Interviewer: The target is a carrier domain-containing protein from Caulobacteraceae.

Target sequence: MIAEQRRAACDPRIDGIVQGLLAKRGRPAVTDLDQDLNEAGLTSVDMVNLMLAVEGEFDIEIPAALMKPEHFRTLRAIEALVAKVTAA

Starting binder: NSEEEEEEELEEFKEEFEEIVSKIDKIKEKIDPNDPDNEDKVLLIEELEPKLEEEFIELVKDPGPDSIPVARRFLRALEIILRFLESNQ

The two are predicted to dock like this:
């Protein structure tokens, strides 16, 4: 049975980081993988913390060429970036 | 001899810090704070970047057992800010 949860294609670690930042801002959880996180209430400050948390959680170093806000704009983008860096 | 390796690594971080902060300062001079397209960049410059500089300086001034990974994280945050500030919106 499919419970009340959305189809969670997103890694729970990424989801947890993002939902934690949203909660600190008093914002509702994001369930749409394509929701713009800035429009959902995350600031540029949160985006920097998000990038750091992702690097720490996955023990990766994101290349400077990929260190851009657009790669962290949605849950889908973050998961794709992590998959790309970890596959390399 | 890990204490000597840590001191050398911190010196390398200080050099990177100076380079990154210099680039950030040059970008700060070019950002129009009244342009609404710069709201996100202004937030970083005013609220986050100065705190990270201060924390990095304090950490390298009085290093402790966990200073290397913490200093690396502050420096990394500053690098991320630099890349964000360099991006066109």
């Amino acid at each position: 049975m499919i419970a009340e949860q959305r189809r969670a294609a997103c890694d729970p670690r990424i989801d947890g980081i993002v939902q934690g930042l949203l909660a600190k801002r008093g914002r509702p959880a994001v369930t749409d993988l394509d929701q713009d996180l800035n429009e959902a209430g995350l600031t540029s400050v949160d985006m920097v913390n998000l990038m750091l948390a992702v690097e720490g959680e996955f023990d990766i170093e994101i290349p400077a060429a990929l260190m851009k806000p657009e790669h962290f704009r949605t849950l889908r983008a973050i998961e794709a970036l992590v998959a790309k860096v970890t596959a390399a | 001899n890990s204490e000597e390796e840590e001191e050398e690594e911190l010196e390398e971080f200080k050099e990177e810090f100076e380079e990154i902060v210099s680039k950030i300062d040059k970008i700060k001079e070019k950002i129009d704070p009244n342009d609404p397209d710069n709201e996100d960049k202004v937030l970083l410059i005013e609220e986050l970047e100065p705190k990270l500089e201060e924390e990095f300086i304090e950490l390298v001034k009085d290093p402790g057992p966990d200073s290397i990974p913490v200093a690396r994280r502050f420096l990394r945050a500053l690098e991320i800010i630099l890349r964000f500030l360099e991006s066109n919106q």

Designer: All structures and outcomes here are computed predictions, with no binding measured.

Interviewer: Does L44F make this a weaker binder?

Designer: Yes, it is predicted to be far weaker. The binder's Leu44, on helix 2, rests against target Ser44 and Val45. With phenylalanine there is no reliable docked arrangement, perhaps because the ring is too bulky. The starting design remains the current lead.

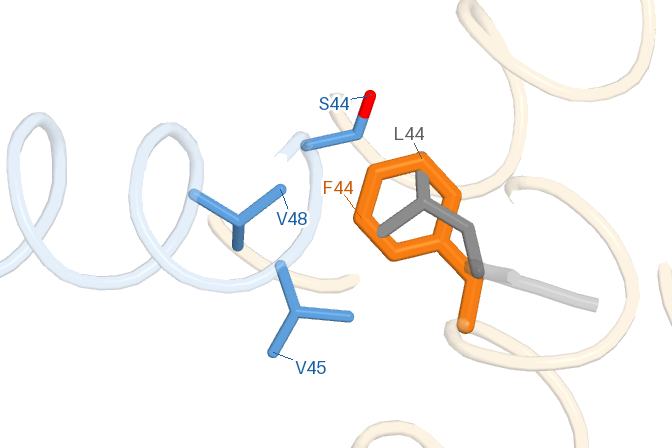
L44F beside target Ser44, Val45 and Val48, with the old side chain gray, the new one orange and target residues blue. Throughout, dashed lines are the polar contacts of just the one model drawn; the text follows the consensus of the predictions, so the two can differ.

Interviewer: After L43Q with R76N, is binding up, down or flat?

Designer: Sharply down in the prediction, with no dependable placement. Binder Leu43 contacts target Thr43 and Val45. On binder helix 3, Arg76 forms salt bridges with target Glu55 and Glu61 and a hydrogen bond to the Ile62 backbone. Short, neutral asparagine probably cannot replace that, though either change could be responsible.

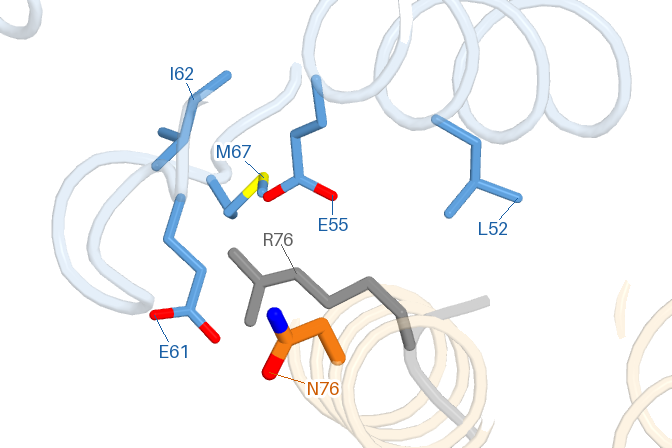
R76N near target Glu55, Glu61 and Ile62.

Interviewer: With R76S and A77M, would it bind better or worse?

Designer: Worse, as modelled. Binder Ser76 loses the arginine's polar links and only grazes target Leu52. Binder position 77 trades target Leu52 for Val48, while binder Asp40 lets go of target Ser44.

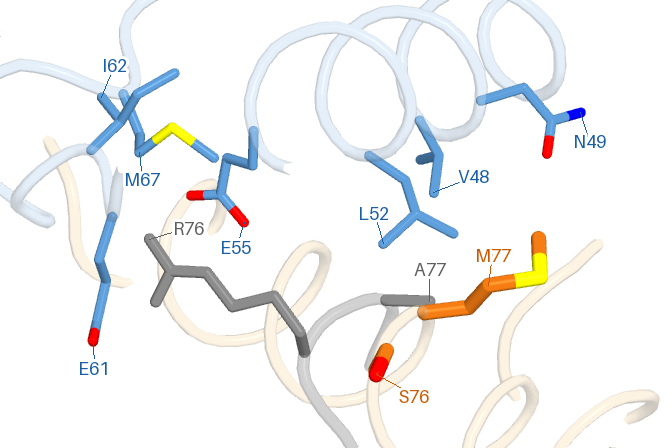
R76S and A77M near target Val48, Leu52 and Glu55.

Interviewer: Does the variant with L48G and R76K hold on more tightly?

Designer: Seemingly not; its predicted grip loosens. Binder Leu48 covers target Val45 and Val48, whereas glycine hardly reaches Val45. Binder Lys76 keeps the salt bridge to target Glu55 but loses Glu61 and Ile62. Both losses may matter.

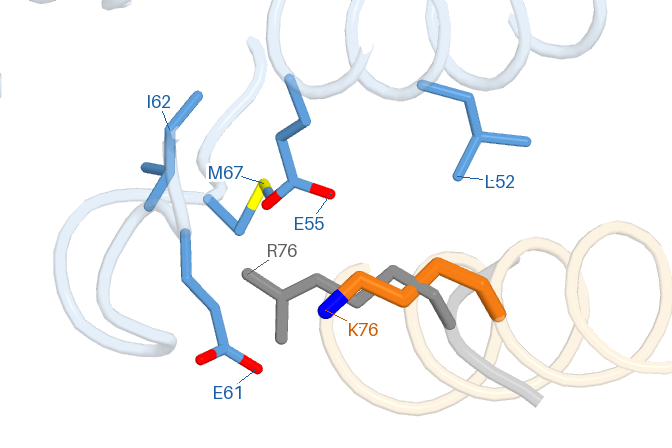
R76K near target Leu52, Glu55 and Glu61.

Interviewer: Do L48W, R72H, R76K and I80Y cost us anything?

Designer: Yes, much of the predicted binding, and the docking becomes uncertain. Binder Ile80 sits among target Val48, Met51, Leu52 and Met67, while binder Arg72 has no steady contact. Large rings at 48 and 80 may crowd this hydrophobic patch, but the loss of Arg76 confounds that reading.

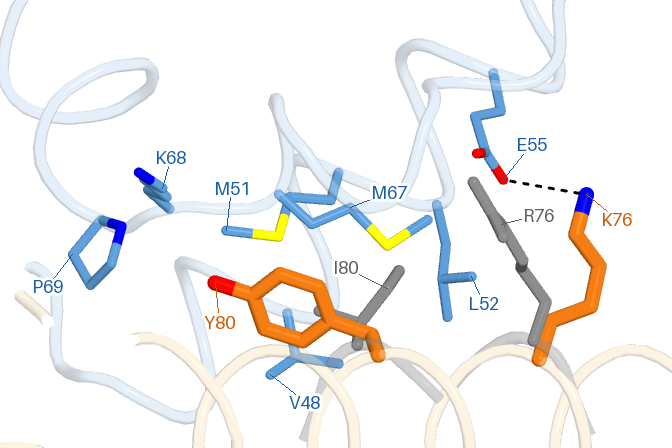
I80Y and R76K near target Met51, Leu52, Glu55 and Met67.

Interviewer: Does R76E alone weaken binding?

Designer: Yes, greatly, with no convincing complex predicted. It puts a negative charge where arginine pairs with target Glu55 and Glu61, so repulsion plausibly replaces attraction.

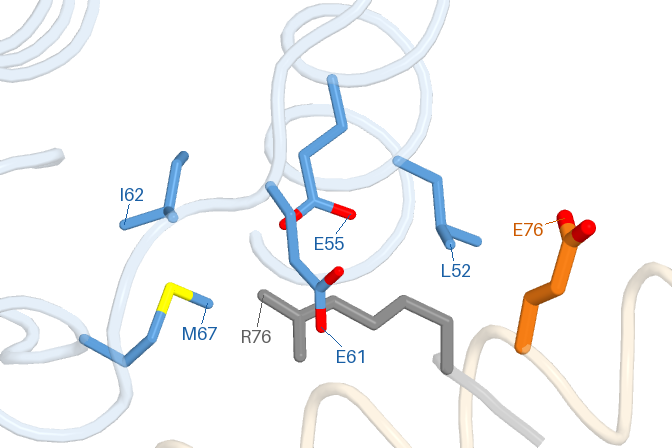
R76E near target Glu55, Glu61 and Ile62.

Interviewer: R73Y with A77G: up, down or flat?

Designer: Up, by prediction, making this the current lead. Binder Arg73 only brushes target Leu52, whereas Tyr73 lies against it. Binder Gly77 touches that leucine less than alanine does. The ring may cover it better while glycine makes room, but their effects are not separated.

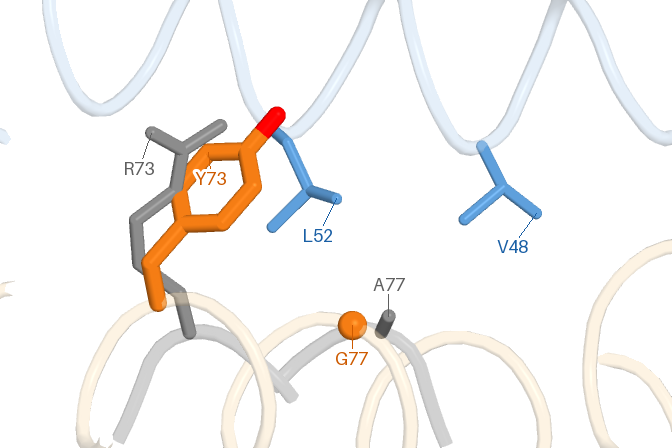
A77G and R73Y beside target Val48 and Leu52.

Interviewer: Would F17Y with E29K bind better or worse?

Designer: Neither; the prediction is similar. Both sit on binder helix 1, without steady target contact before or after, and neither is kept.

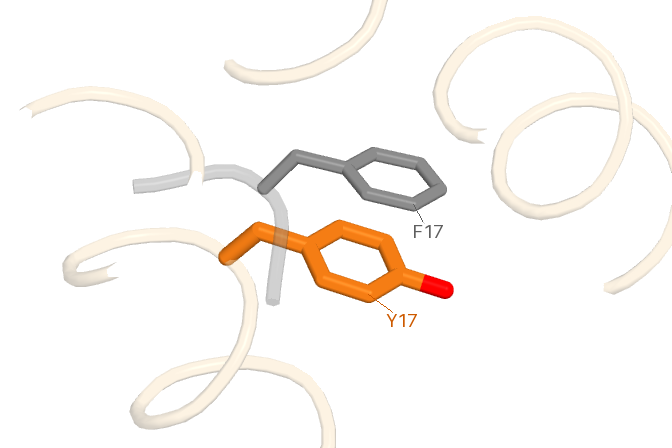
F17Y, with no target residue close enough to draw.

Interviewer: Does the variant with L43M, L44E, E47D and I80F hold tighter?

Designer: Seemingly not; its computed grip is far looser, with no settled placement. Binder Glu47 only skims target Val45, but binder Leu44 and Ile80 both meet hydrophobic surface, including target Val48. A charge at 44 or a ring at 80 may fit poorly there.

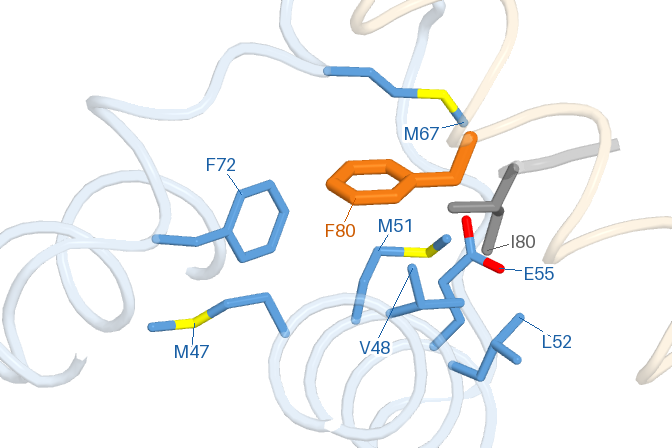
I80F among target Val48, Met51, Leu52 and Met67.

Interviewer: Do L43E, Y73F, F84M and N88D cost anything?

Designer: No, predicted binding holds, and the current lead stays. Binder Glu43 gains a hydrogen bond to target Ser44, and binder Phe73 still covers target Leu52, suggesting the hydroxyl is dispensable. Binder Met84 only skims target Val48 and Met51, where phenylalanine sits firmly, and position 88 remains out of contact. Gains and losses may cancel.

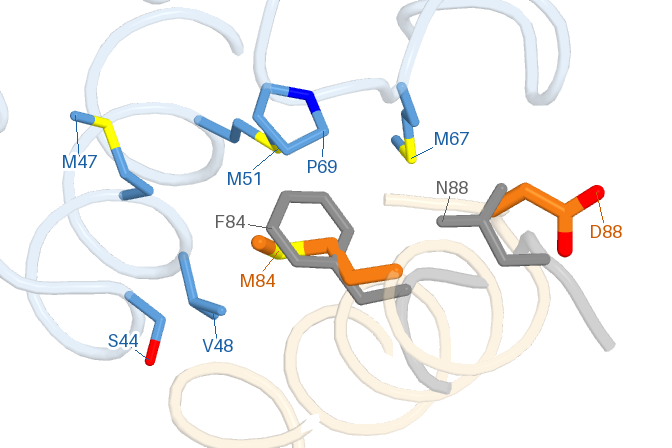
F84M and N88D, with target Val48, Met51 and Pro69.

Interviewer: Do L48K, R76Y, I81V and R83M make it weaker?

Designer: Yes, far weaker in the prediction, with no trustworthy arrangement. In the current lead, Leu48 and Ile81 touch target Val48, and binder Arg83 touches target Ala64. Placing a charge beside the valines and removing Arg76's salt bridges are both plausible causes.

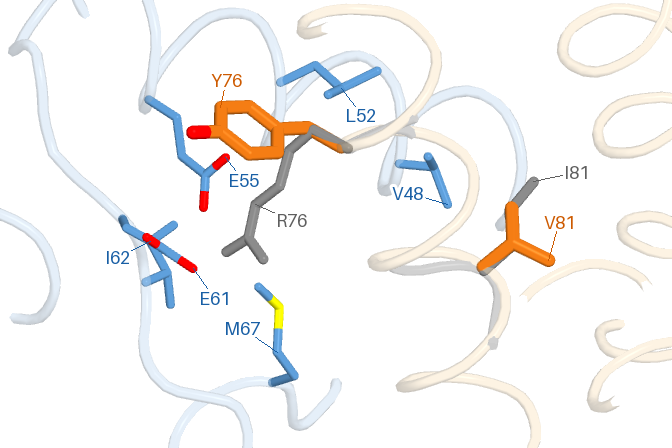
R76Y and I81V laid onto the earlier design's pose, near target Val48, Glu55 and Glu61.

Interviewer: L48V with Y73M: up, down or flat?

Designer: Far down, as computed, and the binder's position is unresolved. Shorter, branched valine may not span target Val45 and Val48 as leucine does, and methionine may cover target Leu52 less well than a ring.

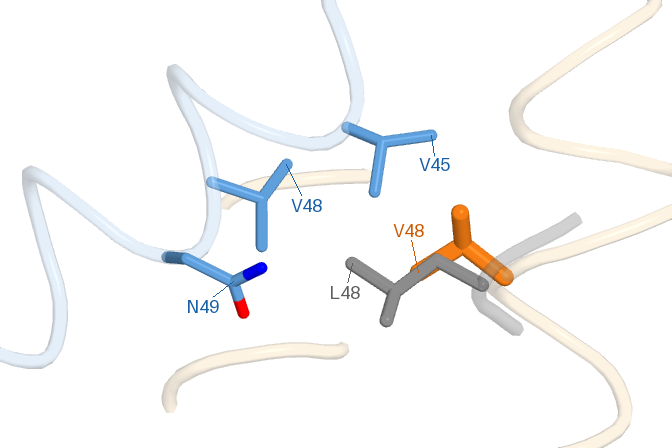
L48V beside target Val45, Val48 and Asn49.

Interviewer: After F84L, would it bind better or worse?

Designer: Better, by prediction, and it becomes the current lead. This helix 3 position moves from target Val48 and Met51 toward Pro69, and binder Arg83 regains target Met67. The smaller leucine may suit this edge of the patch.

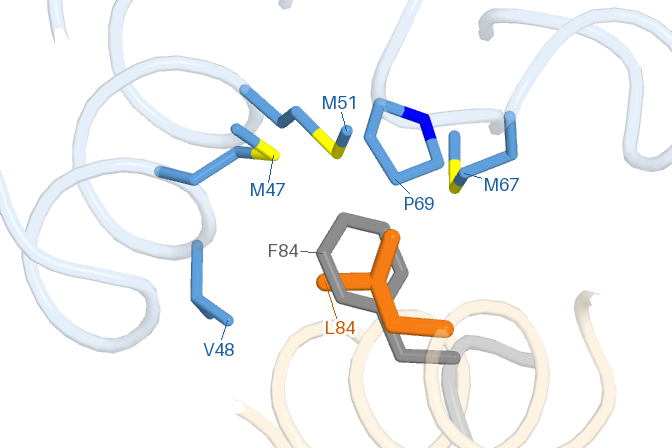
F84L near target Val48, Met51, Met67 and Pro69.

Interviewer: Does the E12I variant hold on more tightly?

Designer: Seemingly not; its modelled grip stays similar. Neither side chain at this helix 1 position steadily contacts the target, and the change is dropped.

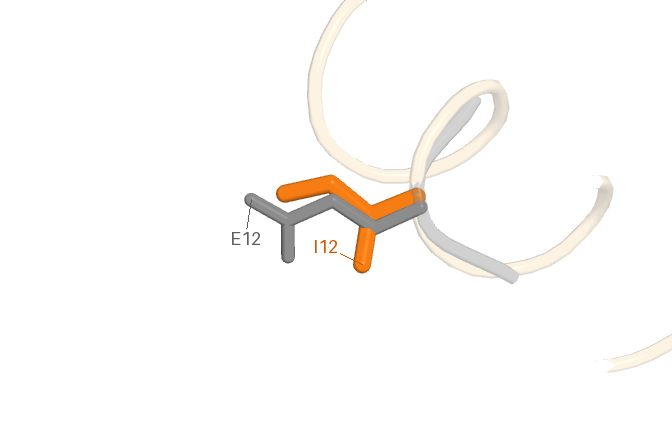
E12I, with no target residue near enough to show.

Interviewer: Do E47I, R76K, L84F and S87N cost us binding?

Designer: Yes, the predicted loss is large, and no clear docking emerges. Binder Glu47 and Ser87 only graze target Val45 and Pro69, respectively. Likelier causes are undoing the favorable Leu84 and replacing Arg76, whose broad charged tip can engage more partners than lysine's.

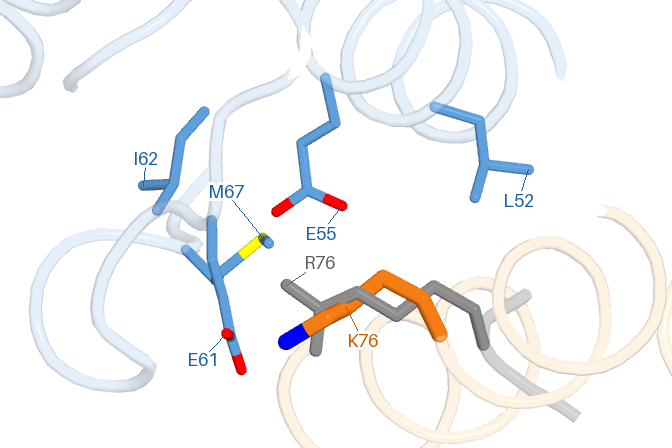
R76K beside target Glu55, Glu61 and Ile62.

Interviewer: Do E16R, L43E, K51V and R83L make it weaker?

Designer: No, it is predicted to be stronger, and all four enter the current lead. Binder Glu43 gives up target Thr43, keeps Val45 and hydrogen-bonds to both the backbone and side chain of Ser44. Binder Leu83 retains arginine's contacts with target Ala64 and Met67, while binder positions 16 and 51 make no steady contact. The new bonds may help, but L43E also appears in an earlier flat variant, so it cannot take sole credit.

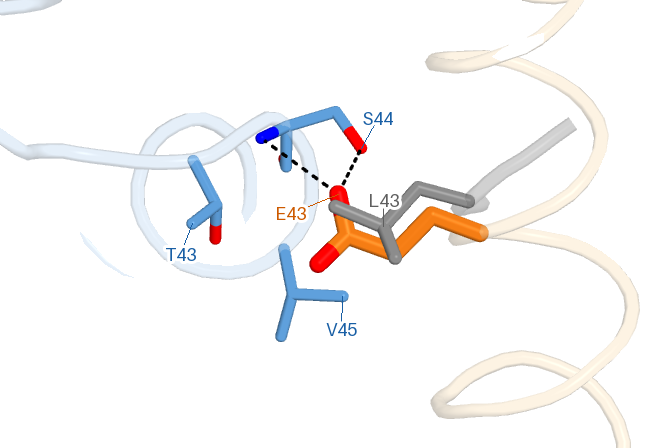
L43E beside target Thr43, Ser44 and Val45.

Interviewer: R76I: up, down or flat?

Designer: Steeply down, with no reliable complex predicted. Isoleucine's side chain can form neither the salt bridge to target Glu55 nor the hydrogen bond to Ile62, suggesting that hydrophobic contact alone is insufficient here.

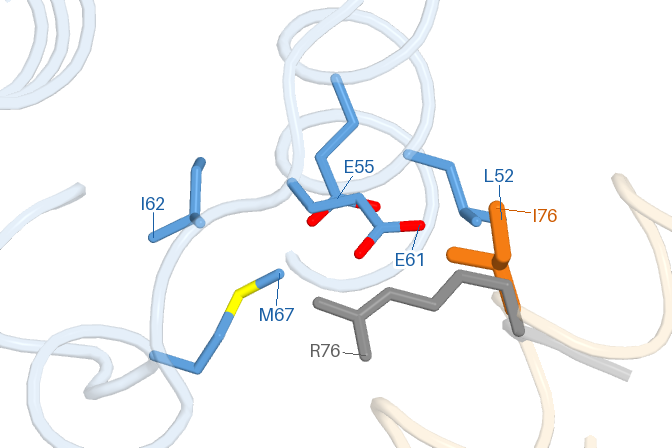
R76I near target Leu52, Glu55 and Ile62.

Interviewer: With E43L, R76L, I80F and L83K, better or worse?

Designer: Far worse, as modelled, and the binder shifts. Its Phe80 reaches further, to target Met47, Lys68, Pro69 and Phe72. However, binder Leu43 and Leu76 lose their predecessors' polar bonds, and Lys83 scarcely meets target Met67. Broader packing apparently does not compensate.

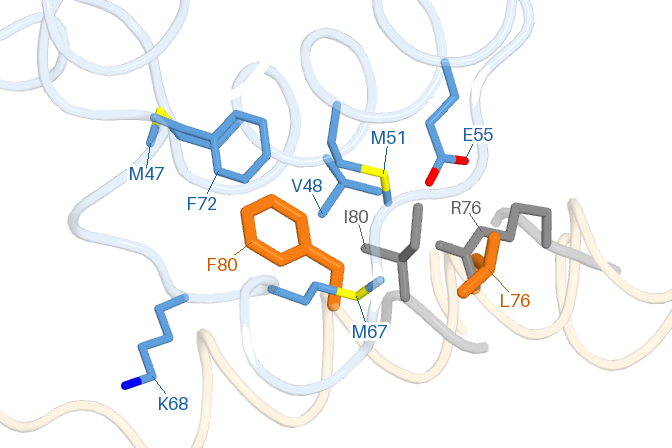
I80F and R76L among target Met51, Glu55, Met67 and Phe72.

Interviewer: Which design comes out best overall?

Designer: The one carrying E16R, L43E, K51V, R73Y, A77G, R83L and F84L. It is predicted to bind far better than the start, with a confidently modelled interface.

Its sequence: NSEEEEEEELEEFKERFEEIVSKIDKIKEKIDPNDPDNEDKVELIEELEPVLEEEFIELVKDPGPDSIPVARYFLRGLEIILLLLESNQ

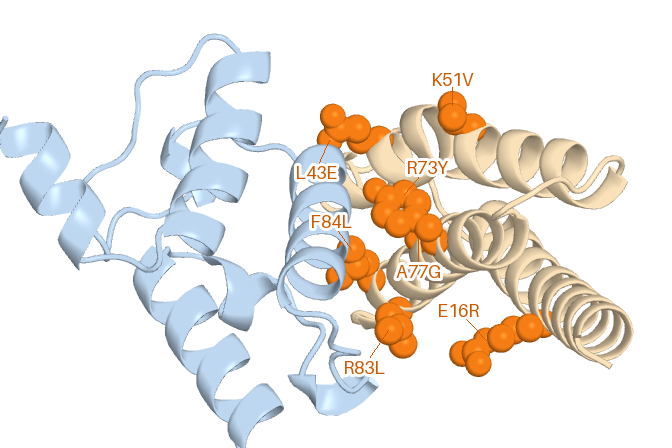
The final complex, with the target pale blue, the binder pale orange and side chains that differ from the start as orange spheres.

Interviewer: What does this target want from a binder?

Designer: The predictions favor a closely fitted hydrophobic center with polar anchors on either side. The clearest anchor is binder Arg76, facing target Glu55, Glu61 and the Ile62 backbone; every variant replacing it fares worse, even those with lysine. On the other side, binder Asp40 and Glu43 hydrogen-bond to target Ser44.

Between them, the predictions favor aliphatic Leu44, Leu48, Ile80 and Ile81 on the binder, over the target patch running from Val45 to Leu52 and Met67. They also favor a ring at binder position 73, paired with Gly77, over target Leu52, and leucine at binder position 84 near target Pro69. Binder Leu83 is compatible with target Ala64 and Met67.

They argue against replacing Arg76 or putting phenylalanine at 44. Charges at 44 or 48, resizing Leu48 and rings at 80 also look unfavorable, though that evidence comes only from combined changes.